# Designing a minibinder against molybdenum cofactor guanylyltransferase, mutation by mutation

Target, molybdenum cofactor guanylyltransferase from Gammaproteobacteria (possibly one domain of it): MNQSITAIILAGGRGSRMGGADKGLIDFEGRPLAAHVIERIAPQAGRIIISANRNLEAYAGFGHPLVRDELSDFQGPLAGIVAAGRQVETGLICVVPCDTPRLPEDLVSRLRAAMDRESAEIAIAHDGERSQQLCLLLQRGLLADMADYLERGGRRVISWIESHRWTTADFSDQPQSFRNLNQPEGPAIKA

Starting design, a 63-residue minibinder: MKLSRPFTKEELDAVERDVNAIKREFEAKGSLDEHEPEVLAAFDRMREKHGMTVEDFKEIFNY

Folding the sequences together gives this model.
């Protein structure tokens, strides 16, 4: 258990209010996708916080602190990170999506190693084909700047990341670990 | 997930400005939750204006 790391699970991310189902609650192998994500990240963090804007009763049932973005429901994922981050007391925050049930069991350790090696403030996972922009490790001290970025009207995650010292952690040896259930070659989903 | 087409930085900046305008409009009316059908319709019109699919928007802005 890594007591220097708090994980934020973004349950209001992909597939949410823009016409999609709440993907964290879709059944995968007999349990909600979010339950699988929690199982994968729990050994790698000292604490888990769930950020959600819908289905709050269901997410509260997972037994981890739940944070809602009380200011707006359509502000995007950085707003959820800032809101949940107000409850973080660790120096490092690992952010993960709720719809990636096979997250690497060494996700945090590889992100931390890349951050340390490059003296970066942000490390994001790279699956060999693309960067996973919502699968990252960041220094808690950046949350004030993230909030300022949102206040100035910034919304794009990658634009915010690129304004800081950042790096990637290579996961090209396990690209399947970042497959979500919307990809054509992904496992079938039962409703 | 692949985008339906490439988008220029200028196009993405314009989309971002429109997202912020939608937010400001409905926050002035109380909250976005109280106006969810109208907010969703505004986002649909905005995406159509920019030739952007729902999947393009979700991928670029991580929704």
């Amino acid at each position: 258990m890594n007591q220097s790391i708090t994980a934020i699970i973004l349950a209001g991310g992909r597939g949410s209010r823009m016409g999609g189902a709440d993907k964290g609650l879709i059944d995968f192998e007999g349990r909600p996708l979010a339950a699988h994500v929690i199982e994968r990240i729990a050994p790698q963090a000292g604490r888990i916080i769930i950020s959600a804007n819908r289905n709050l009763e269901a997410y509260a049932g997972f037994g981890h602190p739940l944070v809602r973005d009380e200011l707006s429901d359509f502000q995007g994922p950085l707003a959820g990170i800032v809101a949940a981050g107000r409850q973080v007391e660790t120096g490092l925050i690992c952010v993960v999506p709720c719809d990636t049930p096979r997250l690497p069991e060494d996700l945090v350790s590889r992100l931390r190693a890349a951050m340390d090696r490059e003296s970066a403030e942000i490390a994001i996972a790279h699956d060999g084909e693309r960067s996973q922009q919502l699968c990252l490790l960041l220094q808690r001290g950046l949350l004030a700047d993230m909030a300022d970025y949102l206040e100035r009207g910034g919304r794009r995650v990658i634009s915010w990341i690129e304004s800081h010292r950042w790096t990637t952690a290579d996961f090209s040896d396990q690209p399947q670990s970042f497959r979500n259930l919307n990809q054509p070659e992904g496992p079938a989903i039962k409703a | 997930m692949k985008l339906s087409r490439p988008f220029t930085k200028e196009e993405l900046d314009a989309v971002e400005r429109d997202v912020n305008a939608i937010k400001r409009e409905f926050e002035a009316k109380g909250s976005l939750d109280e106006h969810e059908p109208e907010v969703l319709a505004a986002f649909d019109r905005m995406r159509e204006k920019h030739g952007m699919t729902v999947e393009d928007f979700k991928e670029i802005f991580n929704y």

## The site and the starting interface

The target attaches a guanylyl group to the molybdenum cofactor. Every structure and every outcome below was computed by a predictive model; nothing was measured at the bench.

The site combines a glycine-rich loop (target G13 to G19), a short stretch around target F74, and a second loop holding target G153 to R156. It is rich in arginine: R14, R17, R54, R130, R155 and R156. Target M18 and F74 offer greasier surface, and D73 adds a negative charge.

The starting binder meets this site with three helices. On helix 1, L12, D13, E16 and N20 face the target's 153–156 loop. On helix 2, V39, L40 and F43 lie near target M18 and F74, with L32 in the loop before them. Helix 3 and the chain's end supply F57 through Y63. Each mutant was built on the parent, the best design so far, and replaced it only if predicted to bind better.

## Helix 1 and the glycine-rich loop

The first mutant carried E16R and L32F. Together they were predicted to diminish binding sharply, so the parent stayed. In the parent, the side chain of E16 hydrogen-bonded to the backbone of target R155 and R156 and formed a salt bridge with R156, while L32 sat against target F74. The model found no reliable placement for the mutant, so there are no new contacts to compare. Reversing the charge at 16 probably set arginine against arginine, but the pair doesn't show how much L32F contributed.

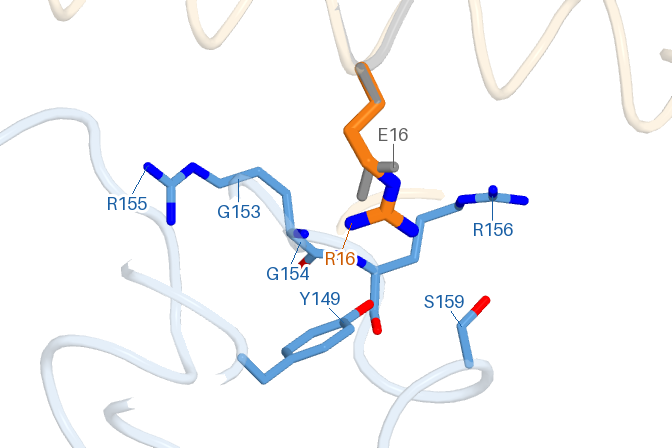
E16R laid onto the parent's pose, near target R155 and R156, with the old side chain in gray, the new one in orange and the target's residues in blue. Here and below, any dashes link polar atoms that lie close in one sampled model; only those that persist from model to model count as bonds in the text.

The next mutant carried a single mutation on helix 3, K58I. It was predicted to boost binding plainly and became the new parent. K58 had rested on target M18; I58 settled instead against target R14 and G15. Nearby, K23 gained contact with target F74, and E36 gave up its salt bridge with target R54. A likely reason is that the lysine's charge had no partner here, whereas a greasy side chain can use the close contact with the loop.

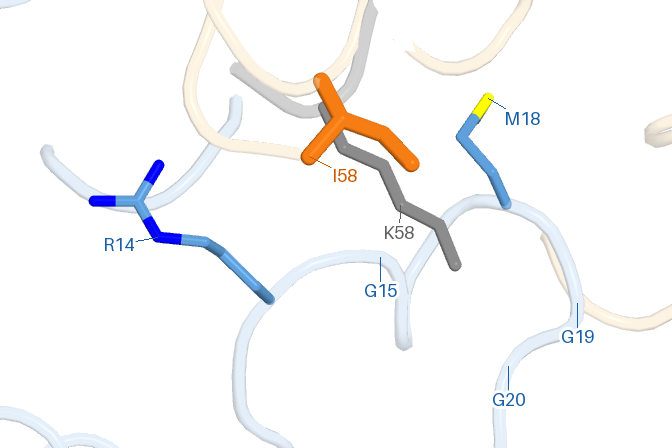
K58I beside target R14, G15 and M18.

## The C-terminal end of helix 3

N62F and Y63W came next, at the end of the chain. The pair was predicted to diminish binding severely, and the parent was kept. N62 had nestled among target P77, L134 and V157 and hydrogen-bonded to Q133. F62 kept the nonpolar neighbors but lost that hydrogen bond. Y63 had used its side chain to hydrogen-bond to the backbone of target F74 and G76; W63 reached the backbone of D73 instead, while touching target M18, F74, Q75, G76 and R155. Contact area was therefore not lacking. The lost hydrogen bonds may have mattered more, though the two mutations can't be separated.

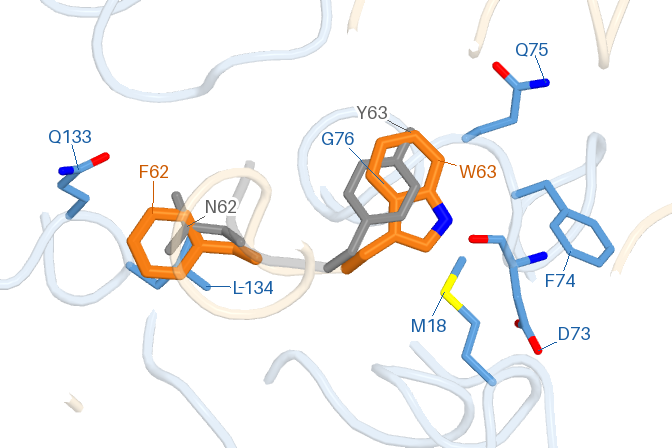
N62F and Y63W near target F74, G76, Q133 and L134.

F61W followed, alone, one position earlier. Predicted binding was greatly diminished, and the parent remained. F61 had lain against target R155 and R156, an aromatic ring beside two arginines. Tryptophan is aromatic too, yet the model could not place the mutant dependably. The larger ring may simply have been too big for the space, but without a trustworthy pose this is only a guess.

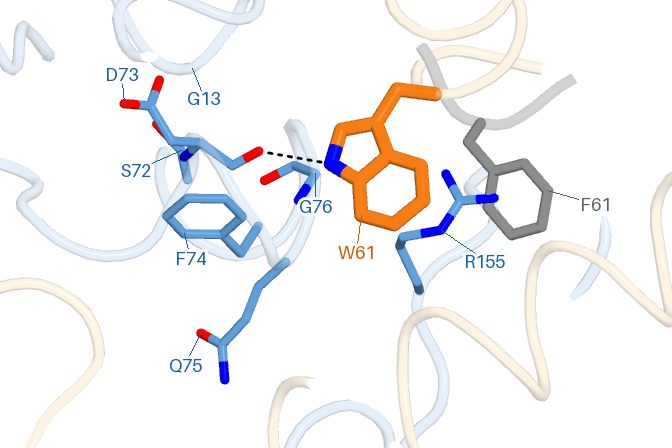
F61W with target F74, G76 and R155 among the residues drawn.

The next mutant returned to position 58 with I58L. This, too, was predicted to diminish binding by a large margin, leaving the parent in place. L58 still leaned on target R14 and G15, just as I58 had. The losses lay elsewhere: L12 came away from target R156, and V54 from M18. Leucine and isoleucine are equally greasy and nearly the same size, so the difference may lie in where the side chain branches. The contacts do not fully explain so large a drop.

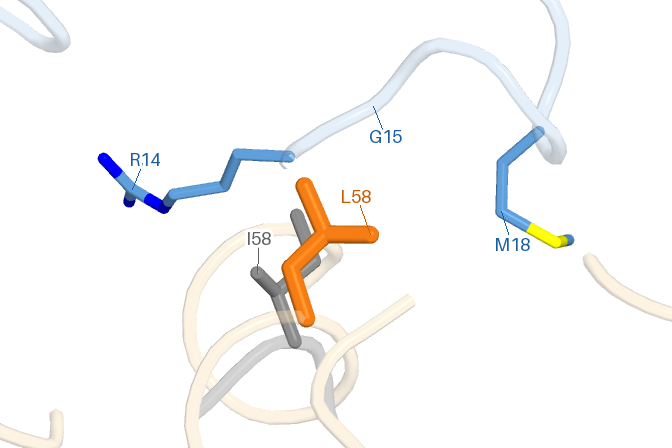
I58L beside target R14, G15 and M18.

## Helix 1 and helix 3 across the site

K23Y on helix 1 and V54K on helix 3 were tried together. The double mutant was predicted to boost binding plainly, and it became the new parent. K23 had touched target F74 and Q75 while sitting near the like charge of R155; Y23 kept the contact with Q75. V54 had rested on target M18, and K54 instead used its side chain to hydrogen-bond to the backbone of M18. Taking a positive charge away from R155 probably helped, but neither mutation was tested alone, so the gain belongs to the pair.

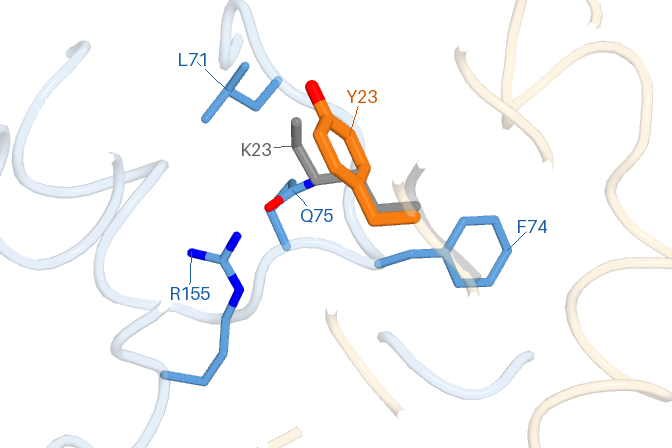
K23Y near target F74, Q75 and R155.

E16Y then changed position 16 by itself. It was predicted to diminish binding drastically, so the parent held. E16 had been lying along target G154 and R155, its side chain hydrogen-bonded to the backbone of R155 and R156. No dependable pose emerged for the mutant. Tyrosine can form hydrogen bonds but carries no negative charge, and this suggests that a negative charge is valuable among these arginines. E16R, which also removed the acid, fits the same reading.

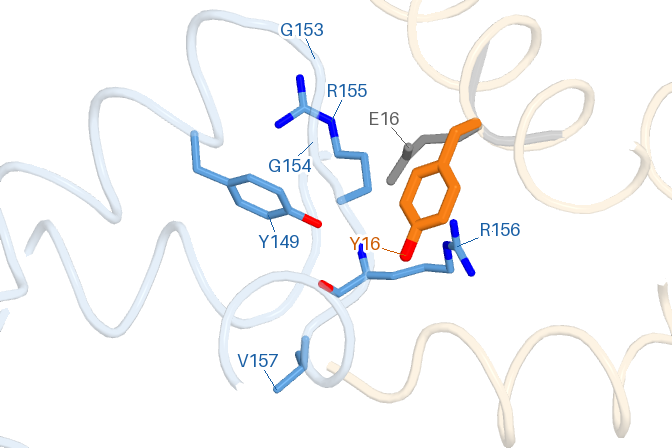
E16Y laid onto the parent's pose, near target G154, R155 and R156.

E55W and I60D, both on helix 3, formed the next mutant. Predicted binding was strongly diminished, and the parent was retained. E55 had held a salt bridge with target R14, and I60 had made only light contact with target R156. With no reliable placement for the mutant, its new contacts are unknown. Losing the negative charge opposite R14 is one plausible cost. An aspartate near R156 might have looked attractive, yet any benefit it brought did not rescue the pair.

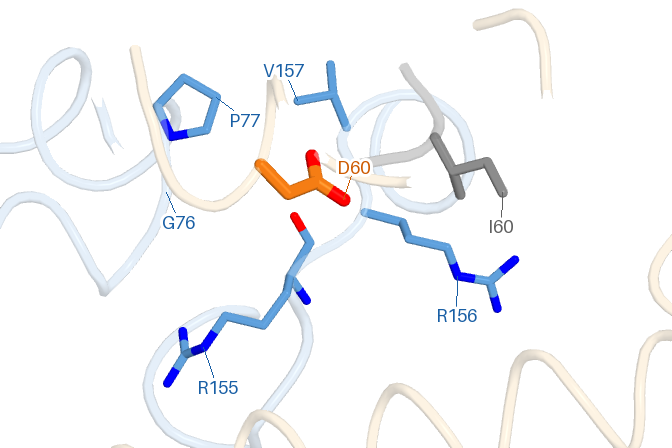
I60D laid onto the parent's pose, near target R155 and R156.

I58L was tried again, now joined by E59M. The combination was predicted to diminish binding heavily, and the parent stood. L58 kept only slight contact with target G15 and M18, while M59 lost the salt bridges that E59 had made with target R14 and R130. E55 also let go of R14. Removing an acid that faced two arginines probably hurt, but I58L had already been costly alone, so the share due to E59M is unclear.

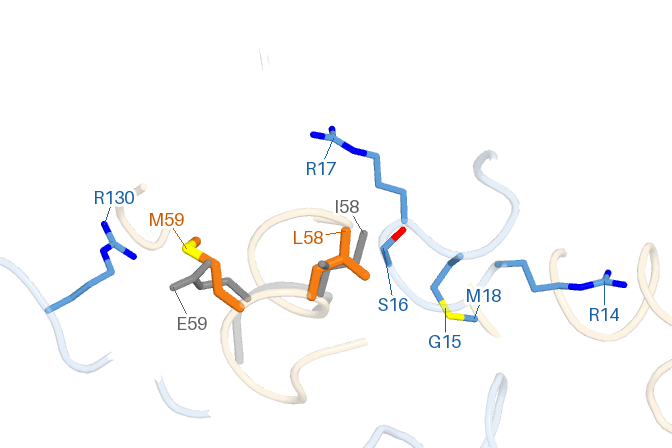
I58L and E59M near target R14, G15, M18 and R130.

## Helix 2 and the loop before it

The next mutant combined E36V in the loop with V39F on helix 2. It was predicted to diminish binding, a plain loss rather than a severe one, and the parent was unchanged. Both new side chains still touched target F74, as the old ones had. However, L40 and F43 lost their contact with F74, and K54 lost its hydrogen bond to the backbone of M18. The bulkier F39 may have pushed its neighbors aside, though E36V could have contributed.

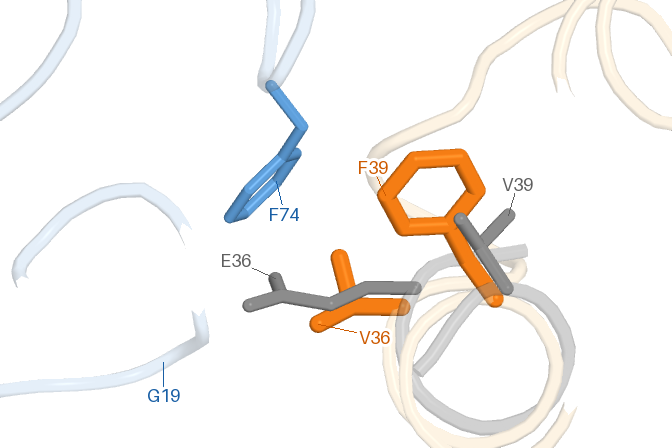
E36V and V39F near target G19 and F74.

L40E was paired with I58L. Predicted binding was again greatly diminished, and the parent was kept. L40 had been in contact with target M18, G19 and F74, but E40 found no lasting contact at all. L58 only grazed target G15, and F57 drifted off M18. A charged side chain is a poor match for the greasy surface of M18 and F74, which probably explains part of the loss; I58L likely accounts for some of the rest.

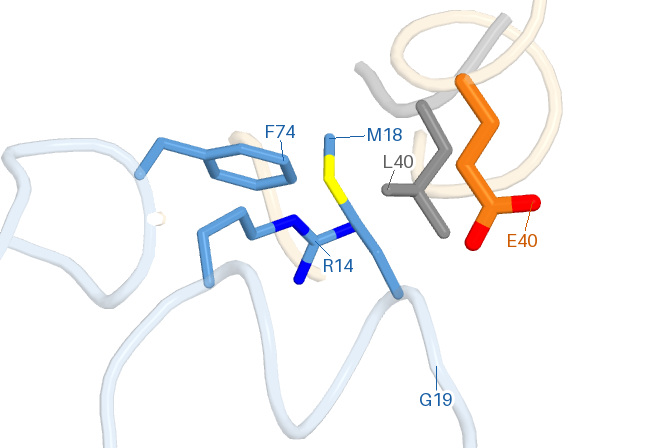
L40E near target M18, G19 and F74.

I60F and F61H changed two neighbors on helix 3. The pair was predicted to diminish binding profoundly, and the parent survived. F61 had covered target R155 and R156, with I60 lightly touching R156. The model gave no dependable pose for the mutant. Histidine is smaller and more polar than phenylalanine, so it may cover the arginines less well, but the effect of I60F can't be removed from the result.

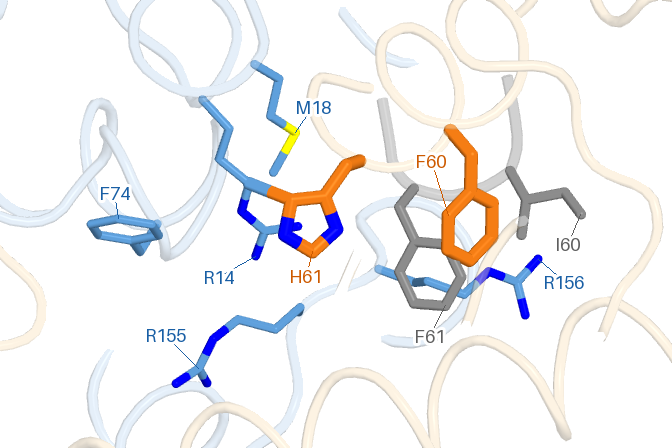
I60F and F61H near target R155 and R156.

## The chain's start and the greasy supports

M1Y and K2Q altered the first two residues. Predicted binding was essentially unchanged, so the parent was carried on. M1 had rested on target R14; Y1 made only faint contact with R14 and R130. Position 2 had no steady contact before or after. E36 regained a salt bridge with target R54, but with no visible benefit. This end of the binder appears to sit at the edge of the interface.

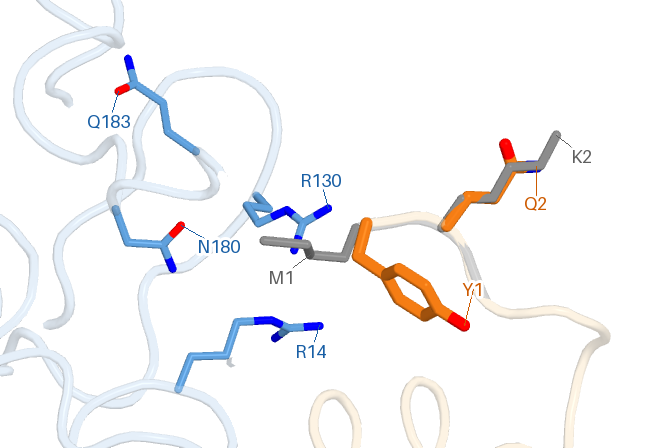
M1Y and K2Q near target R14 and R130.

E36Q and F57V were the next pair. They were predicted to diminish binding steeply, and the parent remained. E36 had touched target F74 and F57 had covered M18; neither replacement held a steady contact. F43 also lost F74. Valine is much smaller than phenylalanine and probably fails to reach M18 as well, but E36Q may share the blame.

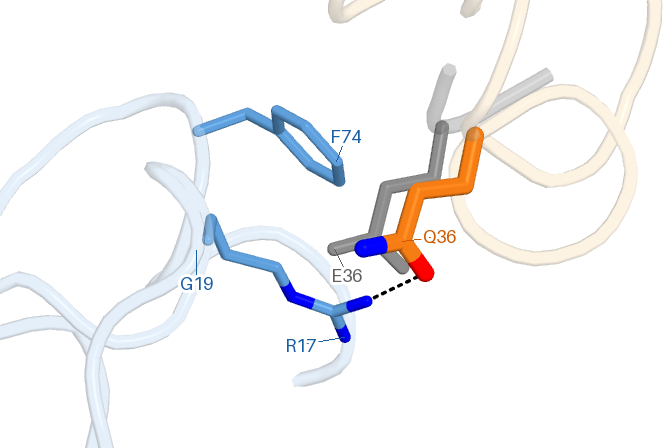
E36Q near target R17, G19 and F74.

L32I was then combined with F61M. The mutant was predicted to diminish binding very strongly, leaving the parent as it was. L32 had leaned on target F74, and F61 on R155 and R156. No trustworthy placement was found. Methionine is greasy but not aromatic, so it may be a weaker partner for the arginines; what L32I did is unknown.

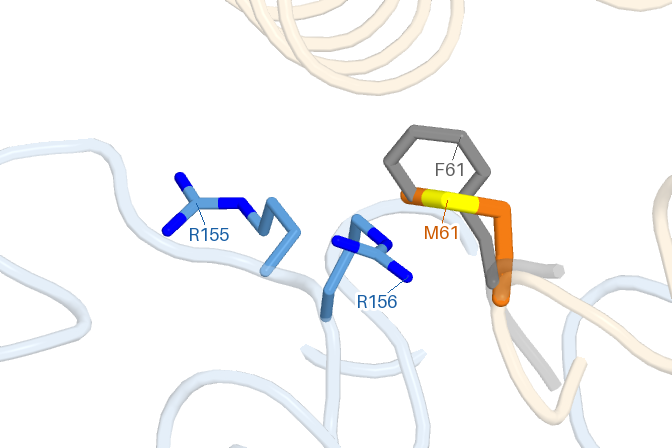
F61M near target R155 and R156.

L12A, on helix 1, was tested alone. It was predicted to diminish binding sharply, and the parent stayed. L12 had rested against target R156, and the mutant had no reliable pose. Alanine is much smaller, so it probably leaves the side of that arginine uncovered.

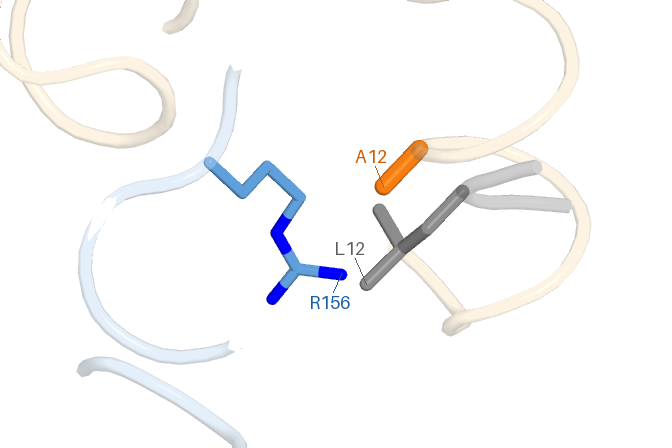
L12A beside target R156.

## Around target F74

The next mutant brought together E34A in the loop and F43Y on helix 2. It was predicted to boost binding plainly, and it became the new parent. E34 had made no steady contact, whereas A34 settled against target D73 and F74. Y43 kept F43's contact with M18 but gave up the one with F74. Meanwhile F26 reached F74, H35 reached R54, and I58 added M18; Y23 left Q75, and L32 left F74. Removing a negative charge near D73 is a likely help, but the two mutations were not separated.

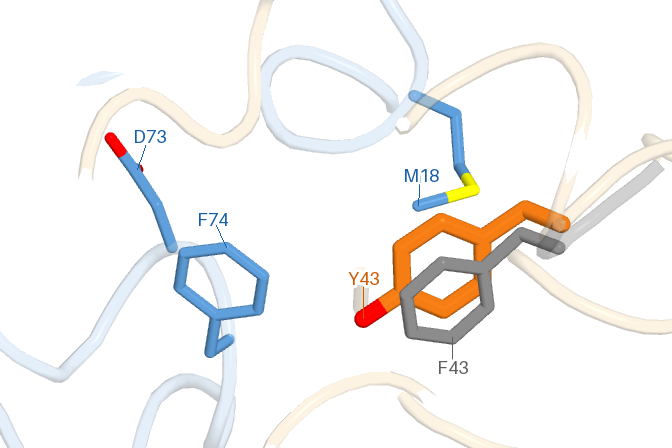
F43Y near target M18, D73 and F74.

That mutant, carrying K23Y, E34A, F43Y, V54K and K58I, is the best design overall, and its predicted binding is far stronger than the starting design's.

Best design: MKLSRPFTKEELDAVERDVNAIYREFEAKGSLDAHEPEVLAAYDRMREKHGMTKEDFIEIFNY

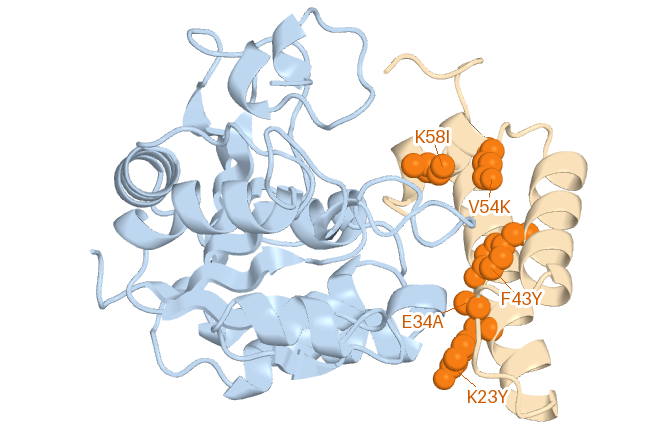
The whole complex, with the target in pale blue, the binder in pale orange and the side chains that differ from the start shown as orange spheres.

## What this target wants from a binder

The predictions favor negative charge facing the target's arginines. E16 is the clearest case, since arginine and tyrosine both failed there. E55 and E59 also pair with arginines, but their replacements were tested only alongside other mutations. Near target D73 the preference seems to turn: the small, neutral A34 arrived with a gain shared with F43Y.

Greasy side chains should cover the spaces between these charges. The predictions favor leucine at 12 and isoleucine at 58, where lysine was worse and leucine much worse. Phenylalanine looks best at 61: tryptophan failed alone, and histidine and methionine failed in company. L40 and F57 appear to support target M18, with less certainty.

At the chain's end, N62 and Y63 are best left alone, because their hydrogen bonds were not replaced by larger rings. Y23 and K54 are favored as a pair. The first two residues matter little.

What to avoid is positive charge beside R155 and R156, acid against M18 and F74, and the assumption that a similar or larger greasy side chain will do the same job.